Designing a minibinder against a transketolase C-terminal domain

The target is a transketolase C-terminal domain-containing protein from Acidobacteriota, and the sequence used here may be just one domain of it. The site spans an exposed strand, a neighbouring helix and some acidic loops.

Target sequence: MRYPRGNGVGVSVDREPELLEIGKGEILCDGGEIAIVAYGSMVPPSLAAAEHLAKEQIETTVVNARFVKPLDAPLLLALARTKRLIVTVEEAYLAGGFGSAVLELLEENGLQDKVRVVRMGIPDRLITHGDAKLLLAKYGLDADGIYNRVKESIDVLDERRTKPQRVIT

Starting binder, 82 residues: SRREEEYYRELERFVEEFRRGRAREAAREFARRLRERGFEAPVYLIGSISWRRLRELVERDPERFLERRRREFRKLYPDYEQ

Predicted complex (target, then binder):
């Protein structure tokens, strides 16, 4: 799949090193145990959310996936092996979307239990037509929503480690 | 472990050569040497860092860059731990 670009305008004759040309996705922030993986219109709000999280000492890796098809499988698999949480963010329906493809990739590679994946996107239920900005805010597809969902997801992961199963006497 | 030490030496060589002003050559050789040793996943993680961000990390805080890459390696290859 070819990424369409304008001819020659703004393009350096110096190619990026081979190391930096191997992946189709791009890591925009280098963080700890948490990755936010977004594309298109969701990249700026993801960066803003990461900045907010950093003020609370929660460093996150922010990835611009750049292309949703095909997936950057080598990068995503490496993230799954090094992160405890991956949050995918897309301005699209969750069913059949980017986050679903990521889940399928991890399952096919036996990594589904290695990392927690949380998908952010538009739910597949009946959705009334409305202003796109209002729908994005309603489903938390903005900086505040991404920040809150990451915080919530961390809390869930921490609770699973500390809550005993209920004993019936 | 011996494999972990090989990776660390290649990482340190990369940072050293990068900071000497041969960043593009350092990156090419680093990728080649890691692949020769079978360290594919680190090549994808480090190679996906944007060039601007990679330069900032390596030039401004090389020890933090090295520490994170070492932690990543241990997570990628837990069987190599002592």
């Amino acid at each position: 799949m070819r990424y369409p670009r304008g001819n020659g305008v703004g393009v350096s004759v110096d190619r990026e090193p081979e190391l930096l040309e191997i992946g189709k996705g791009e890591i925009l922030c280098d963080g700890g145990e948490i990755a936010i993986v977004a594309y298109g219109s969701m990249v700026p709000p993801s960066l803003a959310a990461a900045e907010h999280l950093a003020k609370e000492q929660i460093e996150t890796t922010v990835v611009n996936a750049r292309f949703v098809k095909p997936l950057d499988a080598p990068l995503l698999l490496a993230l799954a092996r090094t992160k405890r949480l991956i949050v995918t963010v897309e301005e699209a329906y969750l069913a059949g979307g980017f986050g679903s493809a990521v889940l399928e990739l991890l399952e096919e590679n036996g990594l589904q239990d290695k990392v927690r994946v949380v998908r952010m996107g538009i739910p597949d239920r009946l959705i009334t037509h409305g202003d796109a900005k209002l729908l994005l805010a309603k489903y938390g597809l903005d900086a505040d929503g991404i920040y809150n969902r990451v915080k919530e997801s961390i809390d869930v992961l921490d609770e699973r480690r500390t809550k005993p199963q209920r004993v019936i006497t | 472990s011996r494999r972990e030490e090989e990776y660390y030496r290649e990482l340190e060589r990369f940072v050293e050569e990068f900071r000497r002003g041969r960043a593009r050559e350092a990156a090419r050789e680093f990728a080649r040497r890691l692949r020769e040793r079978g360290f594919e996943a680190p090549v994808y993680l480090i190679g996906s860092i944007s060039w601007r961000r990679l330069r900032e990390l390596v030039e401004r805080d090389p020890e933090r860059f090295l520490e994170r890459r070492r932690r990543e390696f241990r997570k990628l290859y837990p069987d190599y731990e002592q």

The target's strand runs from Glu26 to Cys29 and leads into Asp30, with Glu59 nearby, while its helix presents Pro74, Leu75, Ala78, Leu79, Arg81 and Thr82. All structures and outcomes here are computed, and none has been tested by experiment. Each design edits the running best, initially the starting binder, and is compared with it.

Q: What does A41V do in the binder's third helix?

A: It ranks far worse. Binder Ala41 only grazes target Ala78 and Arg81, and valine grazes Ala78 alone. Elsewhere, binder Leu45 loses target Leu79, and binder Leu76 gains contact with target Ala78 but loses its backbone hydrogen bond to Arg81. The branched side chain may disturb how the helices sit together.

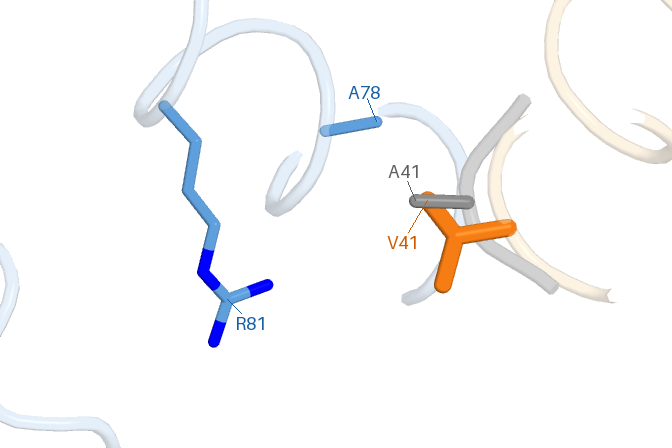
A41V beside target Ala78 and Arg81, with the old side chain gray, the new one orange and target residues blue. These views use one predicted model apiece and draw its polar contacts as dashes; only those that persist from model to model count as bonds in the text.

Q: How does L45I/S48D, further along that helix, fare?

A: It is predicted to weaken binding greatly, and no reliable pose emerges. Binder Leu45 had rested on target Ala78 and Leu79. Binder Ser48 had lain against target Ile27 and Leu75, hydrogen bonding to Ile27 backbone to backbone. A charge probably suits this hydrophobic spot poorly, though the isoleucine could also be responsible.

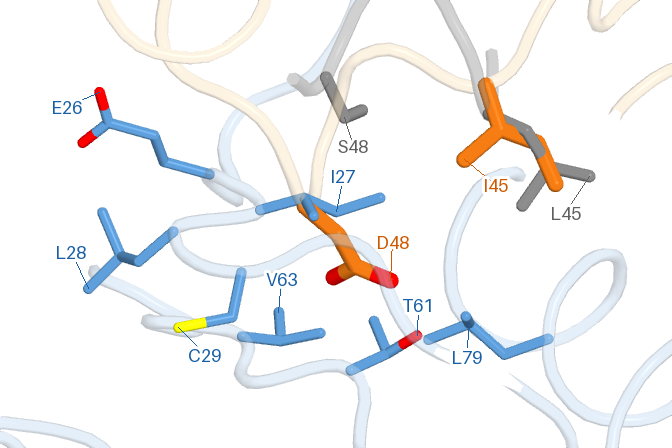
L45I/S48D laid onto the earlier pose, near target Ile27 and Leu79.

Q: What about E81V, near the binder's C-terminus?

A: The design ranks far worse and cannot be placed with confidence. Binder Glu81 sits in a loop with no lasting hold on the target, so the contacts do not explain the loss.

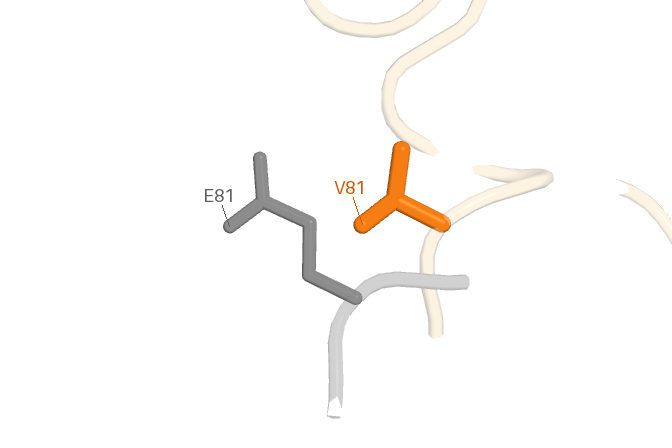
E81V laid onto the earlier pose, with no target residue close enough to draw.

Q: What follows from K75L in the binder's fifth helix?

A: It ranks better and becomes the running best. Binder Lys75 lay against target Thr82 and hydrogen bonded to its backbone. Leucine gives up the bond but keeps the packing. A compact nonpolar side chain may cover threonine's methyl group more usefully than a flexible, charged one.

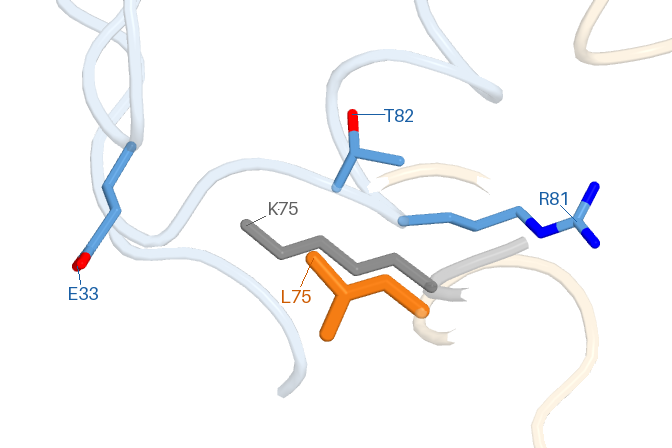
K75L with target Glu33, Arg81 and Thr82.

Q: And E72N, one turn earlier in that helix?

A: Predicted binding is much weaker, with no dependable pose. Binder Glu72 had touched target Thr82 while sitting near the like charge of target Asp30. Removing that repulsion might seem helpful, but asparagine is shorter and less suited to a helix, which may matter more.

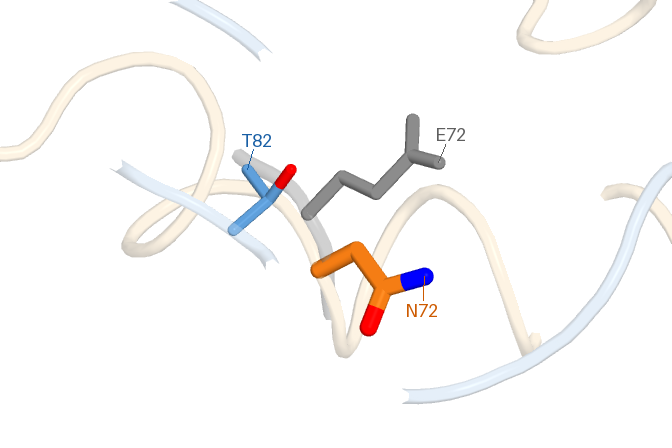
E72N laid onto the earlier pose, beside target Thr82.

Q: What happens with S50N, in the loop after the binder's third helix?

A: This design ranks far worse, and its placement is uncertain. Binder Ser50 had nestled against target Glu26 and formed a backbone hydrogen bond with Ile27. Asparagine has the same backbone groups, so perhaps the larger side chain fits this close approach badly.

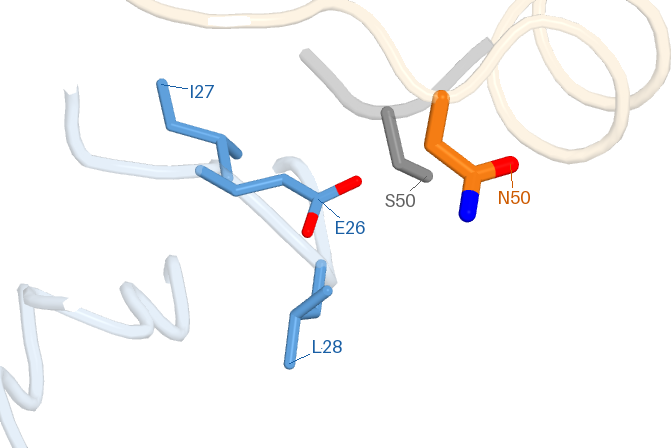
S50N laid onto the earlier pose, beside target Glu26, Ile27 and Leu28.

Q: How does A41G/D79E compare?

A: It ranks far worse, with no trustworthy pose. Binder Ala41 had only brushed target Ala78 and Arg81, and the binder's loop residue Asp79 had no regular partner on the target. Glycine could loosen the third helix, but the effects of the two edits cannot be separated.

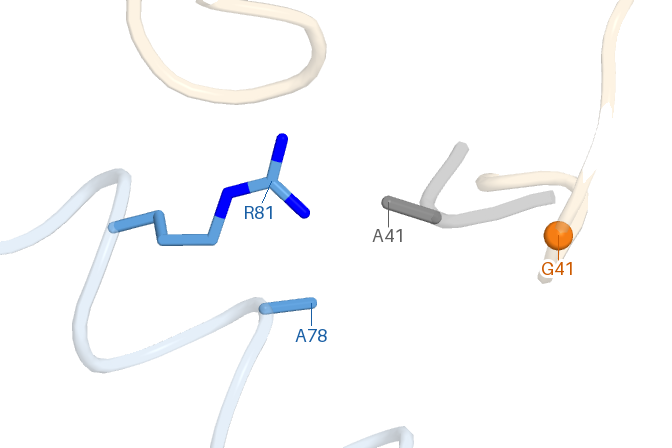
A41G laid onto the earlier pose, near target Ala78 and Arg81.

Q: What comes of A27L/Y44A/R55D, in the binder's second, third and fourth helices?

A: The combination is predicted to strengthen binding, and all three edits join K75L in the running best. Binder Ala44 lies against target Pro74 just as Tyr44 did, so that contact needs no aromatic ring. Binder positions 27 and 55 have no consistent target contact before or after. Any of the three could contribute.

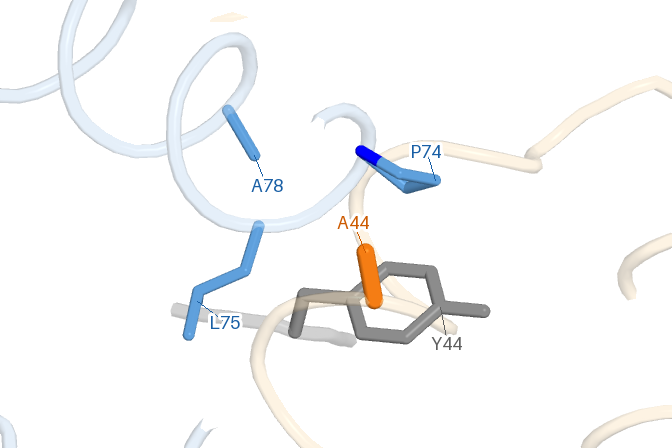
Y44A with target Pro74, Leu75 and Ala78.

Q: Where does G21S/S48N/L75H land?

A: It ranks far worse and yields no convincing pose. The binder's loop residue Gly21 had no stable target contact, but its Ser48 met target Ile27 and Leu75, and its own Leu75 covered target Thr82. Both replacements of Ser48 are larger, hinting at limited room, although neither is tested alone.

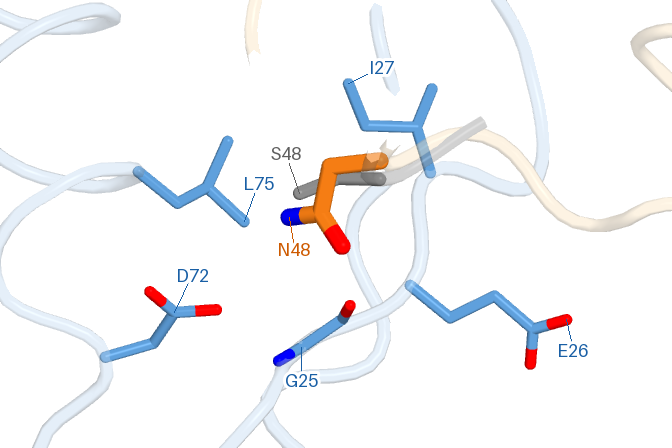
S48N laid onto the earlier pose, near target Glu26, Ile27 and Leu75.

Q: What is the effect of R24Y/D55I/R64E, in the binder's second, fourth and fifth helices?

A: Binding is predicted to weaken sharply, and the pose is unresolved. Binder Arg24 had leaned on target Asp14 and hydrogen bonded to its backbone, while binder Asp55 had no persistent contact. Binder Arg64 had formed a salt bridge with target Glu59, which a glutamate could repel. That is one possible cause among three edits.

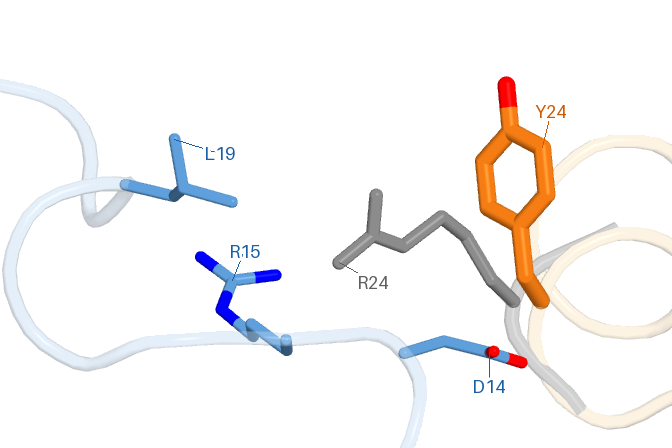
R24Y laid onto the earlier pose, near target Asp14, Arg15 and Leu19.

Q: What does R64Y/R68P do in the binder's fifth helix?

A: It ranks far worse, without a credible pose. Both binder arginines had formed salt bridges with target Glu59. Arg68 had also lain against target Asp30, pairing with its charge and hydrogen bonding to its backbone. The edits remove positive charge facing an acidic patch, and proline probably disrupts the helix too.

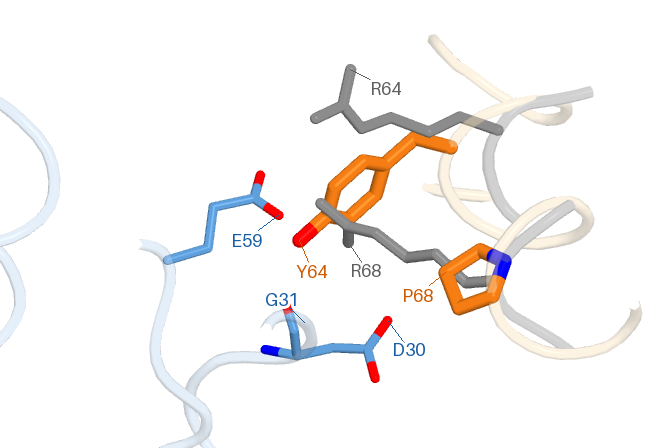
R64Y/R68P laid onto the earlier pose, with target Asp30, Gly31 and Glu59.

Q: How about E10D, in the binder's first helix?

A: It ranks about the same, and the running best stands. The pose shifts, but neither glutamate nor the shorter aspartate engages the target steadily, and the charge is unchanged.

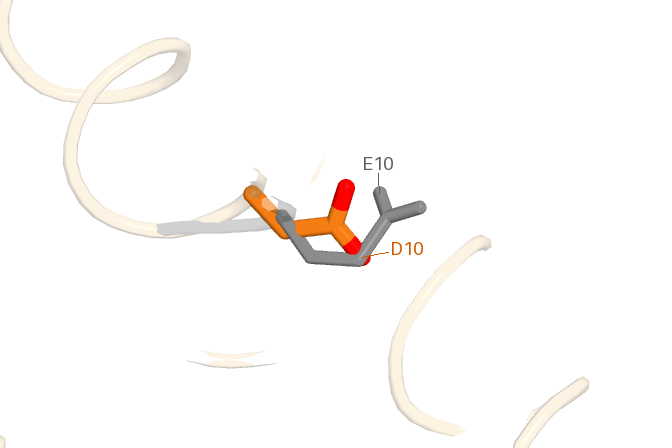
E10D, with no target residue close enough to draw.

Q: What results from A41V/L45M in the binder's third helix?

A: The pair ranks far worse. Binder Val41 now presses on target Ala78, where alanine only skimmed Ala78 and Arg81. Binder Met45 keeps leucine's partners, target Ala78 and Leu79. The contacts reveal little damage, but A41V also fared badly alone, making valine a suspect and leaving methionine's effect unknown.

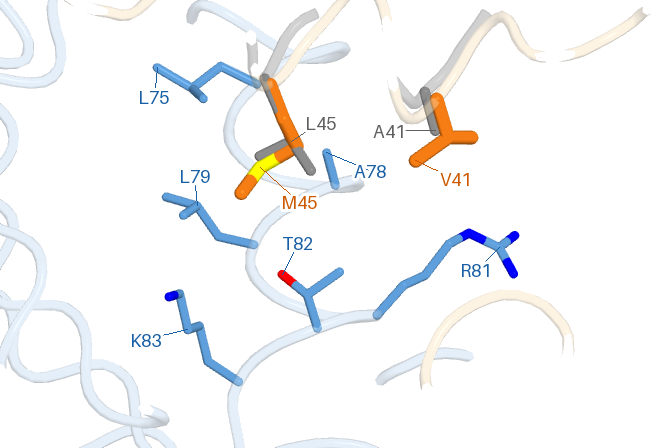
A41V/L45M with target Ala78, Leu79, Arg81 and Thr82.

Q: What does S50W do in the binder's loop?

A: It is predicted to weaken binding considerably. Binder Trp50 keeps serine's contact with target Glu26 and its backbone bond to Ile27, and adds Leu28, but the pose shifts. Binder Trp51 reaches target Leu19, and binder Arg53 bonds to the backbone of target Leu28. Binder Leu76 picks up target Ala78 but loses its hydrogen bond to Arg81. Together with S50N, this suggests that position 50 favors a small residue, even when a large one touches more.

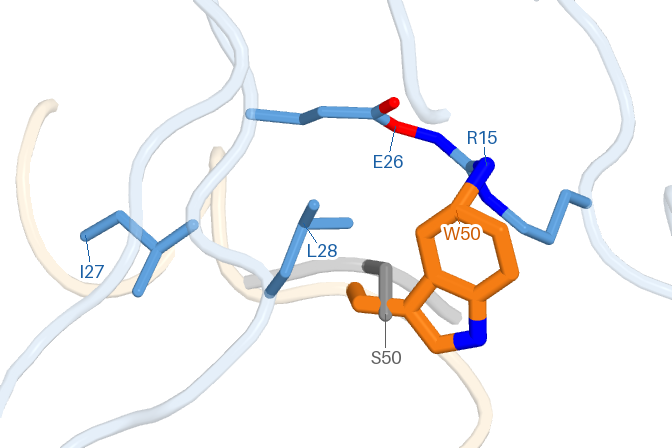
S50W with target Arg15, Glu26, Ile27 and Leu28.

Q: How does W51P/R53L, at the start of the binder's fourth helix, turn out?

A: It ranks better, and both edits enter the running best. Binder Trp51 had rested on target Arg15, whereas proline just brushes Glu26. Binder Arg53 had hardly reached target Leu28 and Asp30, whereas leucine settles against Ile27, Leu28 and Cys29. Leucine plausibly suits that nonpolar stretch, and proline often fits a helix's first turn, but neither edit is isolated.

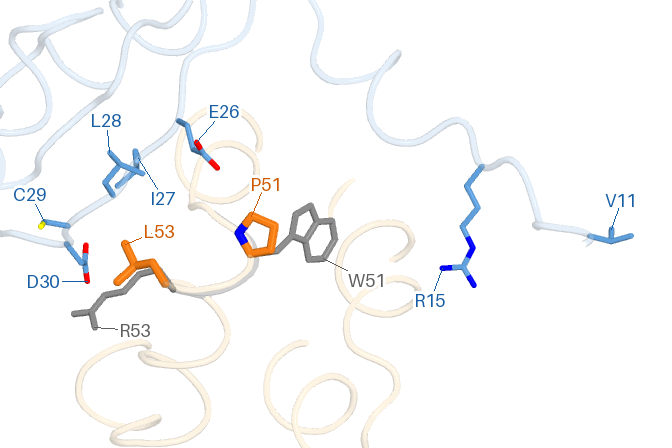
W51P/R53L with target Arg15 and Glu26 through Asp30.

Q: What about R69Y in the binder's fifth helix?

A: It ranks far worse. Binder Arg69's salt bridge with target Asp30 gives way to a hydrogen bond and packing from tyrosine, and the pose moves. Binder Leu45 loses target Leu79, and binder Ile49 loses target Ile27. Binder Arg68 trades its bond to the target's Asp30 backbone for one to Gly32, and nears the like charge of target Lys83, which pairs with binder Glu72. The original salt bridge may help hold the binder in register.

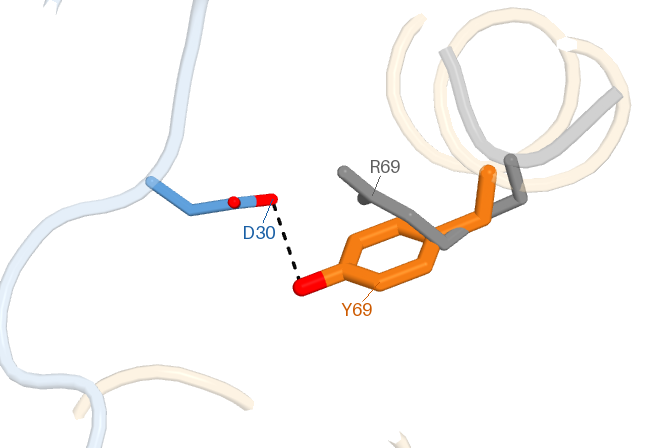
R69Y beside target Asp30.

Q: And R64Q, earlier in the same helix?

A: Predicted binding is essentially unchanged, and the edit is not kept. Binder Gln64 loses arginine's salt bridge with target Glu59 and finds no steady replacement. The bridge therefore seems dispensable, and its loss alone probably does not explain the earlier results with R64E or R64Y.

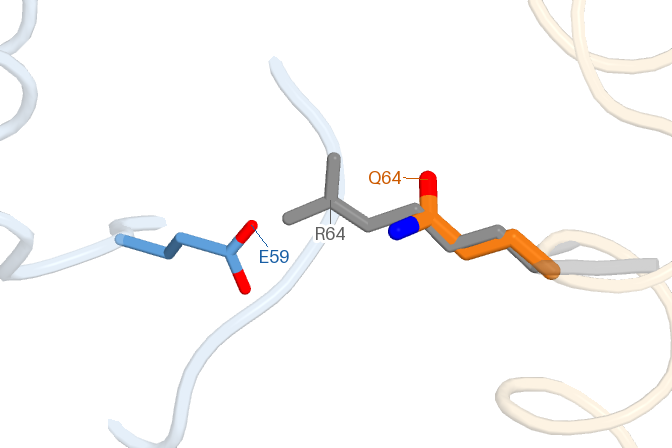
R64Q near target Glu59.

Q: What happens with I49M/R69N, in the binder's loop and fifth helix?

A: The design ranks far worse and has no well-defined pose. Binder Ile49 had sat against target Ile27, and binder Arg69 had paired with target Asp30. Losing that charge again fits the R69Y result, though the more flexible methionine may also contribute.

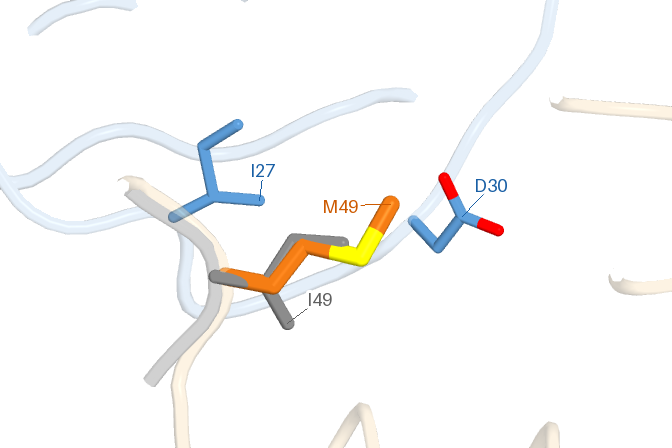
I49M laid onto the earlier pose, with target Ile27 and Asp30.

The best design overall carries A27L/Y44A/W51P/R53L/R55D/K75L. It ranks far better than the starting binder, and its interface is predicted with confidence.

Final binder: SRREEEYYRELERFVEEFRRGRAREALREFARRLRERGFEAPVALIGSISPRLLDELVERDPERFLERRRREFRLLYPDYEQ

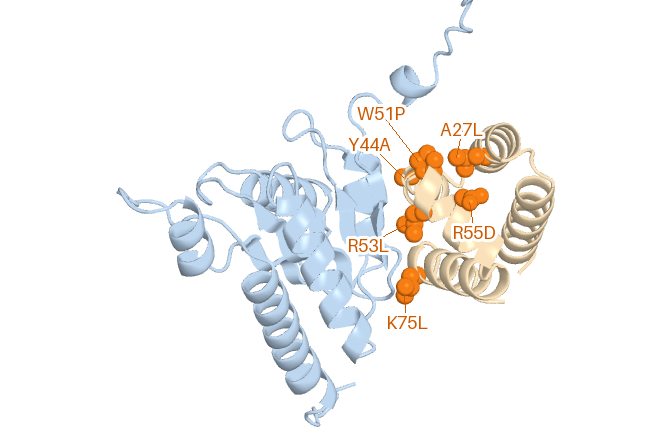
The final complex, with the target pale blue, the binder pale orange and side chains that differ from the start as orange spheres.

Along the target's strand, the predictions favor small serines at binder positions 48 and 50, whose backbones hydrogen bond to target Ile27. Beside them, binder Ile49 and Leu53 supply nonpolar cover. Against the target's helix, they favor alanine at binder position 41 and leucines at 45, 75 and 76, which together meet target Ala78, Leu79, Arg81 and Thr82. Alanine suffices at binder position 44, facing target Pro74.

Around target Asp30, the predictions favor positive charge from binder Arg68 and Arg69, with binder Leu57 packed alongside, while binder position 64 tolerates glutamine. They disfavor valine at binder position 41, larger residues at 50, tyrosine at 69, asparagine at 72 and, for unclear reasons, valine at 81. Acidic or larger residues at 48 and proline at 68 also look risky, though they appear only alongside other edits.